# Design review: a minibinder against a VapC family toxin

Target sequence: MLIDANIFLEVLLQQNKSEQCKKFLREVLERKKLAFISSFTIDSIILSMTRCNIKNEKIRAFIFSLSKYKGLRIYQVSIKDRINALELMEKYSLDYEDSITLQSAFSLKCAQIISFDKHFDKVSEIKREVP

Starting binder sequence: SFLLLFFSLSDAFVKFLTEVLMYLDDQGAFDDEVVRVFESIAERADRIKDKEALDRYGDSSTREFEEIRESGEMTPDEILDLVEERFDDFEDSQ

The two are predicted to dock like this:
């Protein structure tokens, strides 16, 4: 399964669904669940935190914490992935960020994207799940 | 998880905890005991009402830790014990 940025952001920005996301992320932390995150998604989370004026002290803590999730693997998004994502933008009317997430799921052969973003529901090749 | 609890704490305190954790990890000493100790500290710190005091403690503790790290005289286990002891003393003063 591939984790979208909004799962982490719900917790980091203390949003309404923070508790269900914490539960899911704890299961990944303890390797009760296995998941991927893309390198692009990590940077998207960081950018969102900077836009919310979160200080580097907390951003550094987040980055460090990713290395300690026993069930989490980082997928390095390639140049080819970025080129292919442009086709997905057009095919599914997705923005670039969602298209990179979708392309990463295809490259990883993930059947599931964990996300609150209903835009993925129009992609028959994957299933969108919520925590 | 203490790693996600850090976001409710003061910036200076998070800096302190993260610097110690990254150092212990660099020394090969990041284990379940470290996680348990820091998770406890984060939960206790979250309950401290005087957030400015927590912030000042974070700043002073970071300075003390930098000196300890530069000296190289303390083992990872001794550092963990000191972090617990210092926080216990701070918490008791609150």
């Amino acid at each position: 399964m591939l984790i979208d940025a909004n799962i982490f952001l719900e917790v980091l920005l203390q949003q309404n669904k923070s508790e269900q996301c914490k539960k899911f992320l704890r299961e990944v932390l303890e390797r009760k669940k296995l998941a991927f995150i893309s390198s692009f998604t990590i940077d998207s989370i960081i950018l969102s935190m900077t836009r919310c004026n979160i200080k580097n002290e907390k951003i550094r803590a987040f980055i460090f914490s990713l290395s300690k999730y026993k069930g989490l693997r980082i997928y390095q998004v390639s140049i080819k992935d970025r080129i292919n994502a442009l086709e997905l933008m057009e095919k599914y009317s997705l923005d670039y960020e969602d298209s990179i997430t979708l392309q990463s799921a295809f490259s990883l052969k993930c059947a599931q994207i964990i996300s609150f973003d209903k835009h993925f529901d129009k992609v028959s090749e994957i299933k969108r799940e919520v925590p | 998880s203490f790693l996600l609890l850090f976001f409710s704490l003061s910036d200076a305190f998070v800096k302190f905890l993260t610097e110690v954790l990254m150092y212990l990890d660099d020394q090969g000493a990041f284990d379940d005991e470290v996680v348990r100790v820091f998770e406890s500290i984060a939960e206790r710190a979250d309950r401290i009402k005087d957030k400015e005091a927590l912030d000042r403690y974070g700043d002073s503790s970071t300075r003390e830790f930098e000196e300890i790290r530069e000296s190289g005289e303390m083992t990872p286990d001794e550092i963990l014990d000191l972090v617990e002891e210092r926080f216990d003393d701070f918490e008791d003063s609150q």

The target was a type II toxin-antitoxin system VapC family toxin from a Candidatus Pacearchaeota archaeon, possibly a single domain of it. The binder was a 94-residue minibinder. All structures and binding outcomes here were computed, and none was measured.

The site was mostly helical and mixed hydrophobic side chains with lysine and arginine. In the starting design, which served as the first lead, binder helix 1 lay against target V11, L12, L25, F62 and S65. Binder helix 2 ran along the target from K55 to K68, with salt bridges from binder D11 to target K58 and from binder D25 to target K68.

## 1. F7Y and D11E

Under F7Y and D11E, predicted binding was worse than for the current lead. Binder F7 had packed against target L12, M49, I54, K58 and F62. The tyrosine kept the backbone hydrogen bond to K58 but packed only on target Q14, perhaps because its hydroxyl suited the hydrophobic patch poorly. Binder E11 preserved the K58 salt bridge, while binder T18 lost target A61. Either substitution could have been responsible.

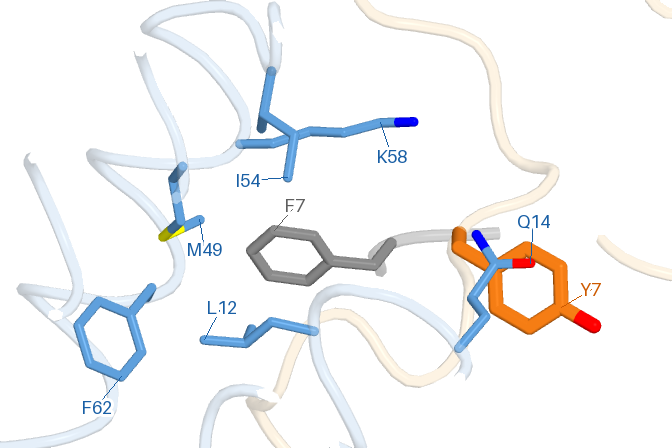
F7Y near target L12, Q14, M49, I54, K58 and F62, with the old side chain in gray, the new one in orange and target residues in blue. In every panel, a dashed line is a polar contact in that particular model; the text counts only contacts that most of the models share.

## 2. L9G and F30E

Introducing L9G and F30E gave looser predicted binding. In the binder's loops, L9 had made a backbone hydrogen bond to target K58, and F30 had rested on target F64 and K68. G9 only grazed K58, and E30 found no lasting partner. Binder F7 also lost its hydrogen bond to K58. Added loop flexibility and the missing ring were both plausible costs, which a new salt bridge from binder D31 to target K68 apparently did not offset.

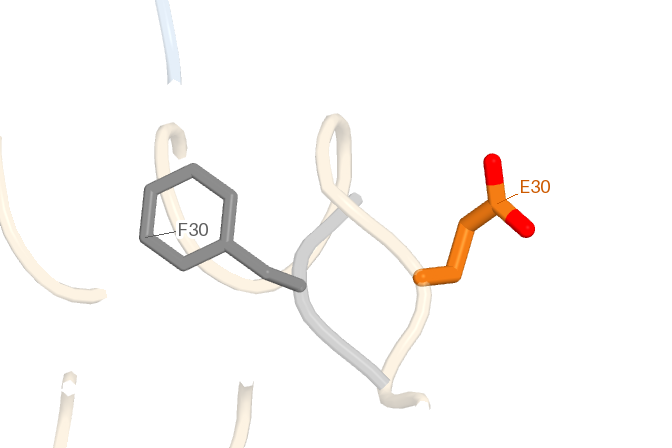
F30E, with the old binder laid onto the new pose and no target residue close enough to be drawn.

## 3. L4M and D11F

According to the prediction, the L4M and D11F variant bound far worse than the current lead. Binder L4 had packed on target V11 and L25, and binder D11 had paired with target K58. Phenylalanine could not form that salt bridge, but the variant could not be placed reliably on the target, so the cause stayed open.

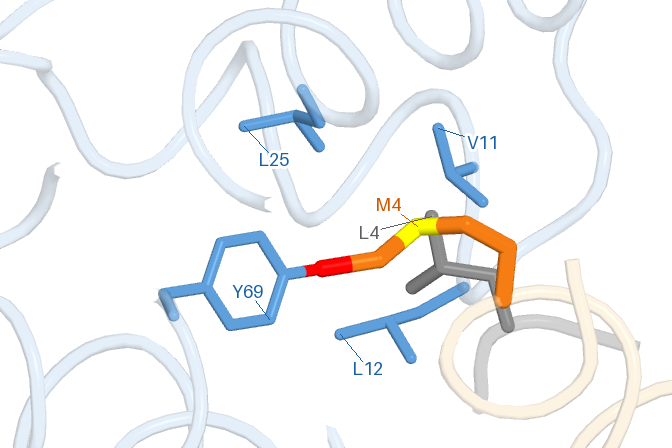
L4M near target V11, L12, L25 and Y69.

## 4. M22F

For the M22F variant, the interface was predicted to bind far worse. Binder M22, in helix 2, had lain against target R60 and F64. With phenylalanine, no trustworthy binding arrangement emerged. Hydrophobicity alone was evidently insufficient, and a rigid ring may not have fitted where the flexible methionine did.

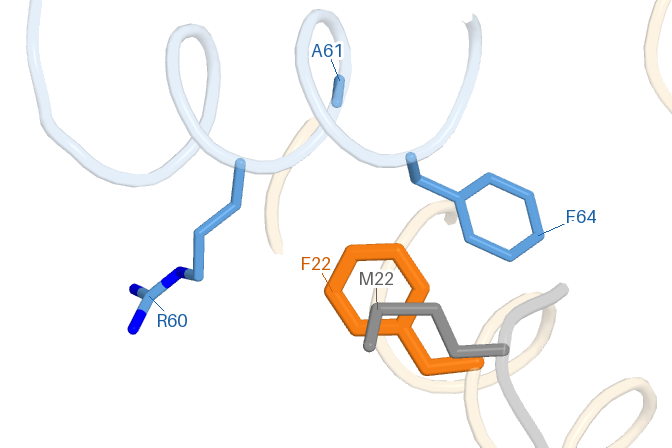
M22F near target R60, A61 and F64.

## 5. L21R

The L21R substitution fell far short of the current lead in predicted binding. Like the leucine it replaced in helix 2, arginine packed on target F64. It also hydrogen-bonded to target S65, while binder L3 lost its contact there. The long, charged side chain may have crowded helix 1 or been unwelcome near target K68. The starting design remained the lead.

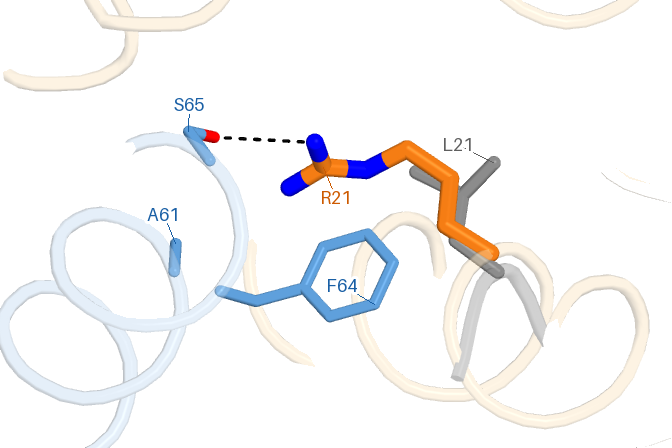
L21R near target A61, F64 and S65.

## 6. F7P and V14A

Under F7P and V14A, predicted binding was worse. Of the hydrophobic patch that binder F7 had covered, proline retained only target L12, along with the backbone hydrogen bond to target K58. Binder A14 still touched K58, as valine had. Proline may have distorted helix 1, or alanine may have given K58 too little cover, and the pair could not be separated.

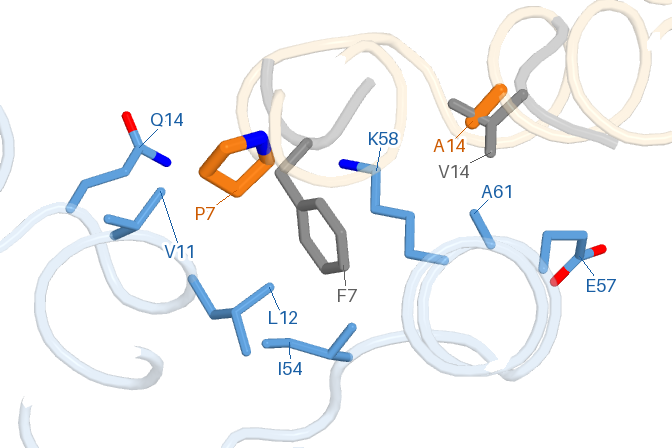
F7P and V14A near target V11, L12, Q14, I54, E57, K58 and A61.

## 7. L21G and F30Y

Introducing L21G and F30Y gave much tighter predicted binding, and this variant became the current lead. Binder G21 all but gave up the leucine's contact with target F64, while Y30 covered target F64 and K68 as phenylalanine had.

Helix 1 also settled differently. Binder L4 traded target V11 for R26, binder F6 gained target L12 and K58, and binder F7 left target L12 and M49. Removing bulk at position 21 may have allowed this shift, consistent with the arginine result, but neither substitution was tested alone.

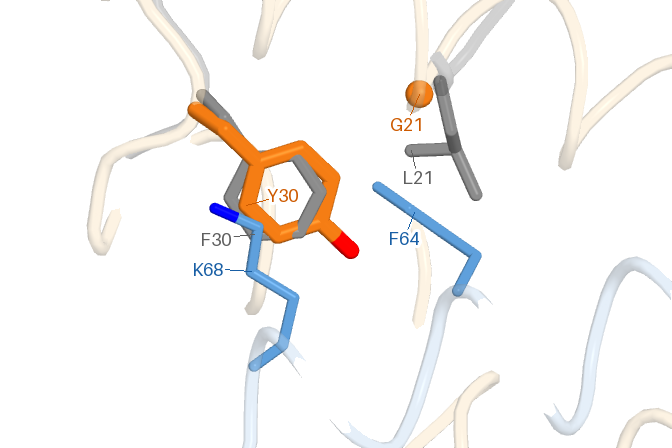
F30Y and L21G near target F64 and K68.

## 8. F7A

According to the prediction, the F7A variant bound better than the current lead, and it was carried forward. By this stage binder F7 lay against target V11, Q14 and K22. Alanine packed on target L12 and Q14, kept the backbone hydrogen bond to target K58 and added one to Q14. With binder F6 now covering L12, a small residue at position 7 probably let the backbone approach more closely.

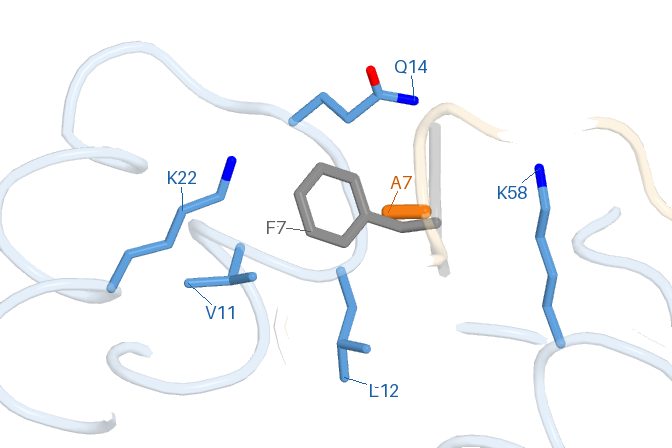
F7A near target V11, L12, Q14, K22 and K58.

## 9. M22S and Y30V

For the M22S and Y30V variant, the interface was predicted to bind far worse, with no dependable placement on the target. Binder M22 had covered target R60 and F64, and binder Y30 had covered target F64 and K68. Shortening both side chains plausibly left the F64 ring exposed, though their separate costs were unknown.

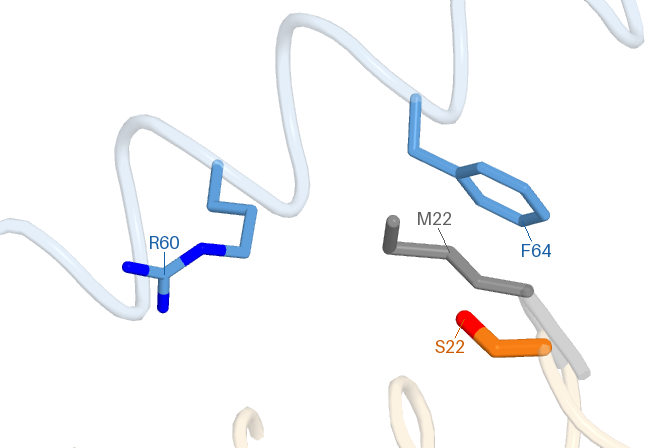
M22S near target R60 and F64.

## 10. L3W and K15R

The L3W and K15R pair outperformed the current lead in predicted binding and replaced it. Binder L3 had touched target S65 and K68, and tryptophan extended that coverage to target A61 and F64 as binder Y30 withdrew from F64. Binder R15 packed on target E57 just as lysine had. The broad indole ring was the likelier source of the gain, but it was not isolated.

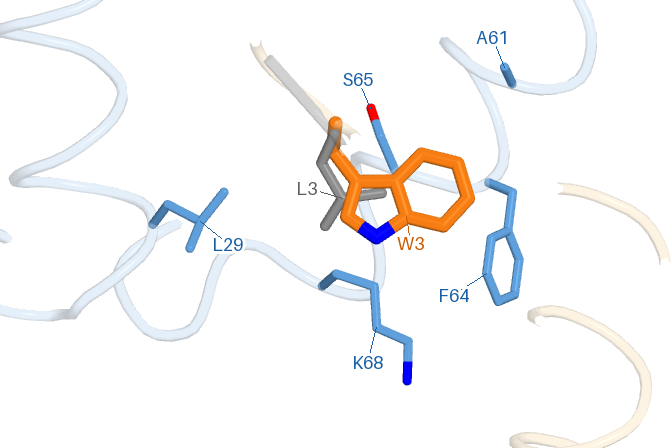
L3W near target L29, A61, F64, S65 and K68.

## 11. A7L

Under A7L, predicted binding was far worse. Leucine kept target L12 and the hydrogen bond to target K58, and added packing on K58. However, it lost alanine's packing and hydrogen bond with target Q14, and binder T18 came away from target A61. The larger side chain may have propped the binder off the surface.

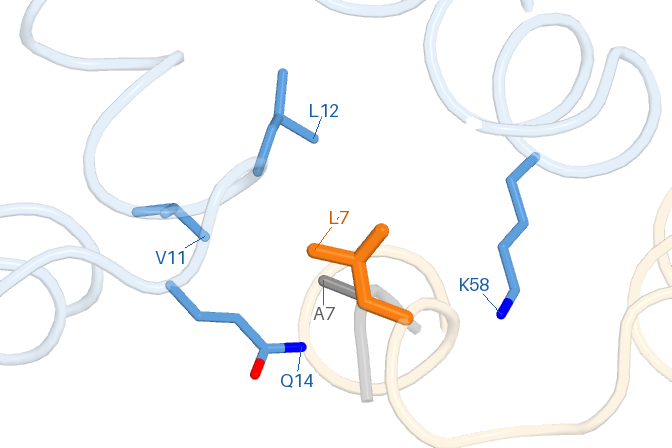
A7L near target V11, L12, Q14 and K58.

## 12. W3K and Y30Q

Introducing W3K and Y30Q gave much looser predicted binding, and the binder's position became uncertain. Both aromatic rings had lain against target K68, and binder W3 had also covered target A61, F64 and S65. Polar replacements probably covered this surface poorly, and lysine may have been repelled by K68.

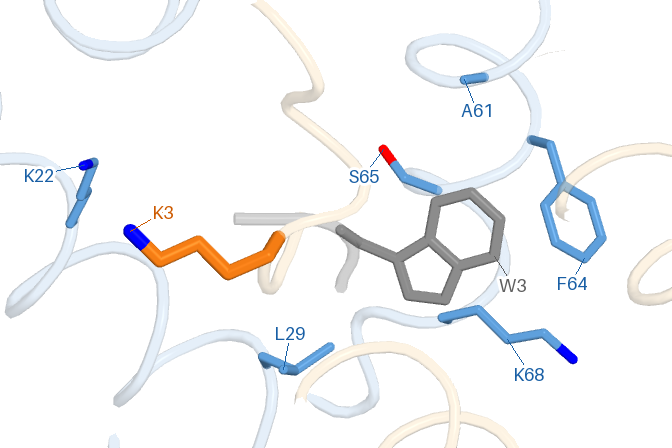
W3K near target K22, L29, A61, F64, S65 and K68.

## 13. A7F and M22E

According to the prediction, the A7F and M22E variant bound far worse than the current lead. The restored binder F7 packed on target L12, I54 and K58 but lost target Q14, as leucine had. Binder E22 still touched target F64 and formed a salt bridge with target R60. That new charge pair did not rescue the variant, where bulk at position 7 and charge beside F64 were both possible liabilities.

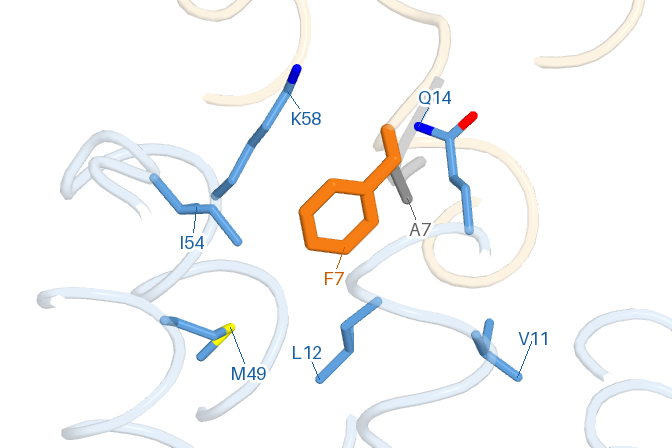
A7F near target V11, L12, Q14, M49, I54 and K58.

## 14. A7L and Y30Q

For the A7L and Y30Q variant, the interface was predicted to bind far worse. Binder L7 again lost target Q14, Q30 let go of target K68, and binder W3 and T18 both left target A61. Salt bridges appeared from binder E19 to target R60 and from binder D31 to target K68. A7L alone had already produced a large drop, so this revealed little about Y30Q.

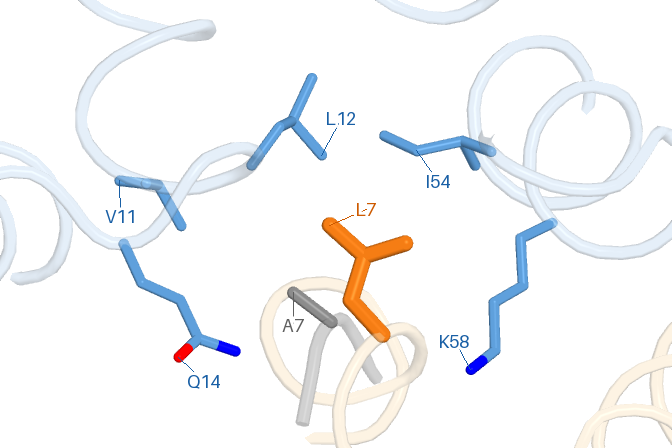
A7L near target V11, L12, Q14, I54 and K58.

## 15. F6L

The F6L substitution roughly matched the current lead in predicted binding and was not carried forward. Leucine kept target A61 and F62, and exchanged the ring's packing on target L12 and K58 for a backbone hydrogen bond to K58. Binder A7 lost its hydrogen bond to target Q14, and binder W3 lost target K68, but binder D11 moved clear of the like charge on target E57. These shifts may have balanced out.

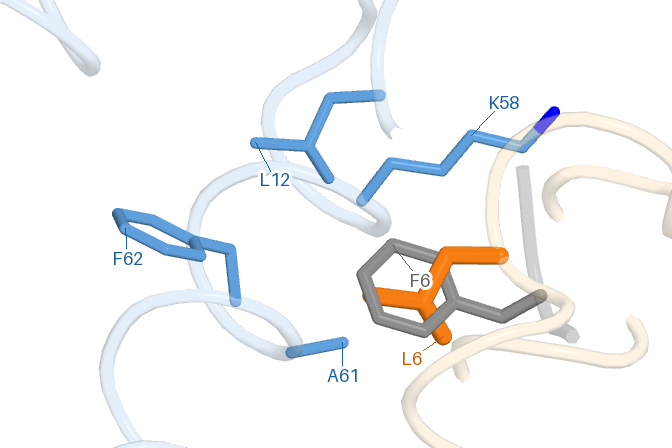
F6L near target L12, K58, A61 and F62.

## 16. S1N and Y30D

Under S1N and Y30D, predicted binding was far worse. Binder S1 had packed on target L29, whereas asparagine only brushed target R26 and L29. Despite its opposite charge, binder D30 made no stable contact with target K68, where tyrosine had packed. Binder W3 lost target A61, and the salt bridges from binder E19 and D31 reappeared. Lost packing seemed to outweigh them, though neither substitution could be singled out.

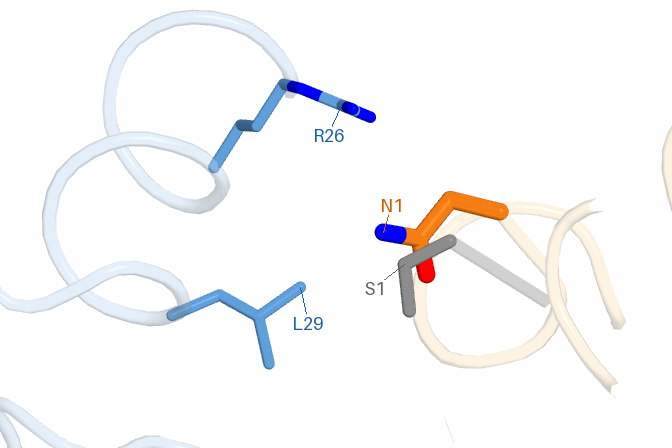
S1N near target R26 and L29.

## 17. D11E and E39K

Introducing D11E and E39K gave looser predicted binding, so the lead was unchanged. Binder E11 kept the salt bridge to target K58, added packing on it and stayed close to the like charge of target E57. Position 39, in binder helix 3, had no persistent target contact before or after, although lysine made the binder less negative opposite a basic site. The contacts did not explain the decline.

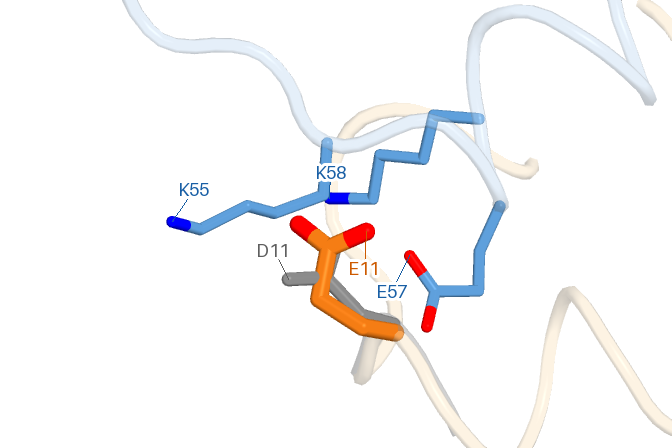
D11E near target K55, E57 and K58.

## The final design

The best design was variant 10, which carried L3W, F7A, K15R, L21G and F30Y. It was predicted to bind far better than the starting design, with a confidently modelled interface.

Final binder sequence: SFWLLFASLSDAFVRFLTEVGMYLDDQGAYDDEVVRVFESIAERADRIKDKEALDRYGDSSTREFEEIRESGEMTPDEILDLVEERFDDFEDSQ

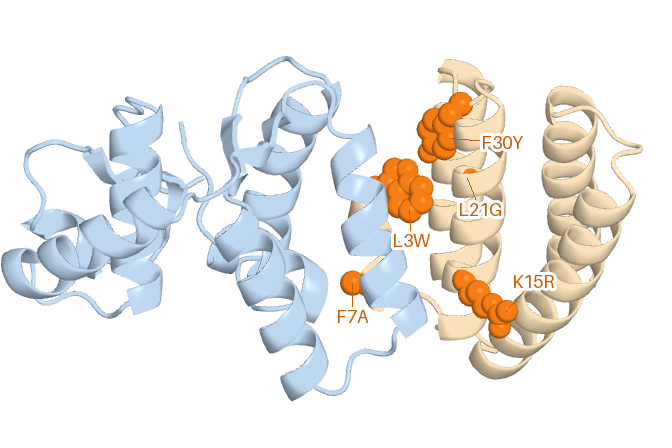
The whole final complex, with the target in pale blue, the binder in pale orange and the side chains that differ from the start as orange spheres.

## What the predictions favored

The predictions favored hydrophobic cover over target A61, F64 and K68, supplied by tryptophan at binder position 3, methionine at 22 and an aromatic ring at 30. Binder L4 covered target L25, R26 and L29, and either phenylalanine or leucine served at position 6 against target A61 and F62. Small residues were favored nearby: alanine at 7 once helix 1 had shifted, and glycine at 21, which was only tested together with F30Y.

Target K58 was the polar anchor, held by the binder backbone at positions 7 and 9 and by a salt bridge from binder D11. At the other end of the site, binder D25 and D32 paired with target K68 and K70.

The clearest substitutions to avoid were leucine at position 7, arginine at 21 and phenylalanine at 22. Every variant that removed the ring at 30 or replaced D11 also had weaker predicted binding, though each carried a second substitution. New salt bridges repeatedly appeared in variants predicted to bind worse, which suggested that close packing mattered more here than extra charge pairs.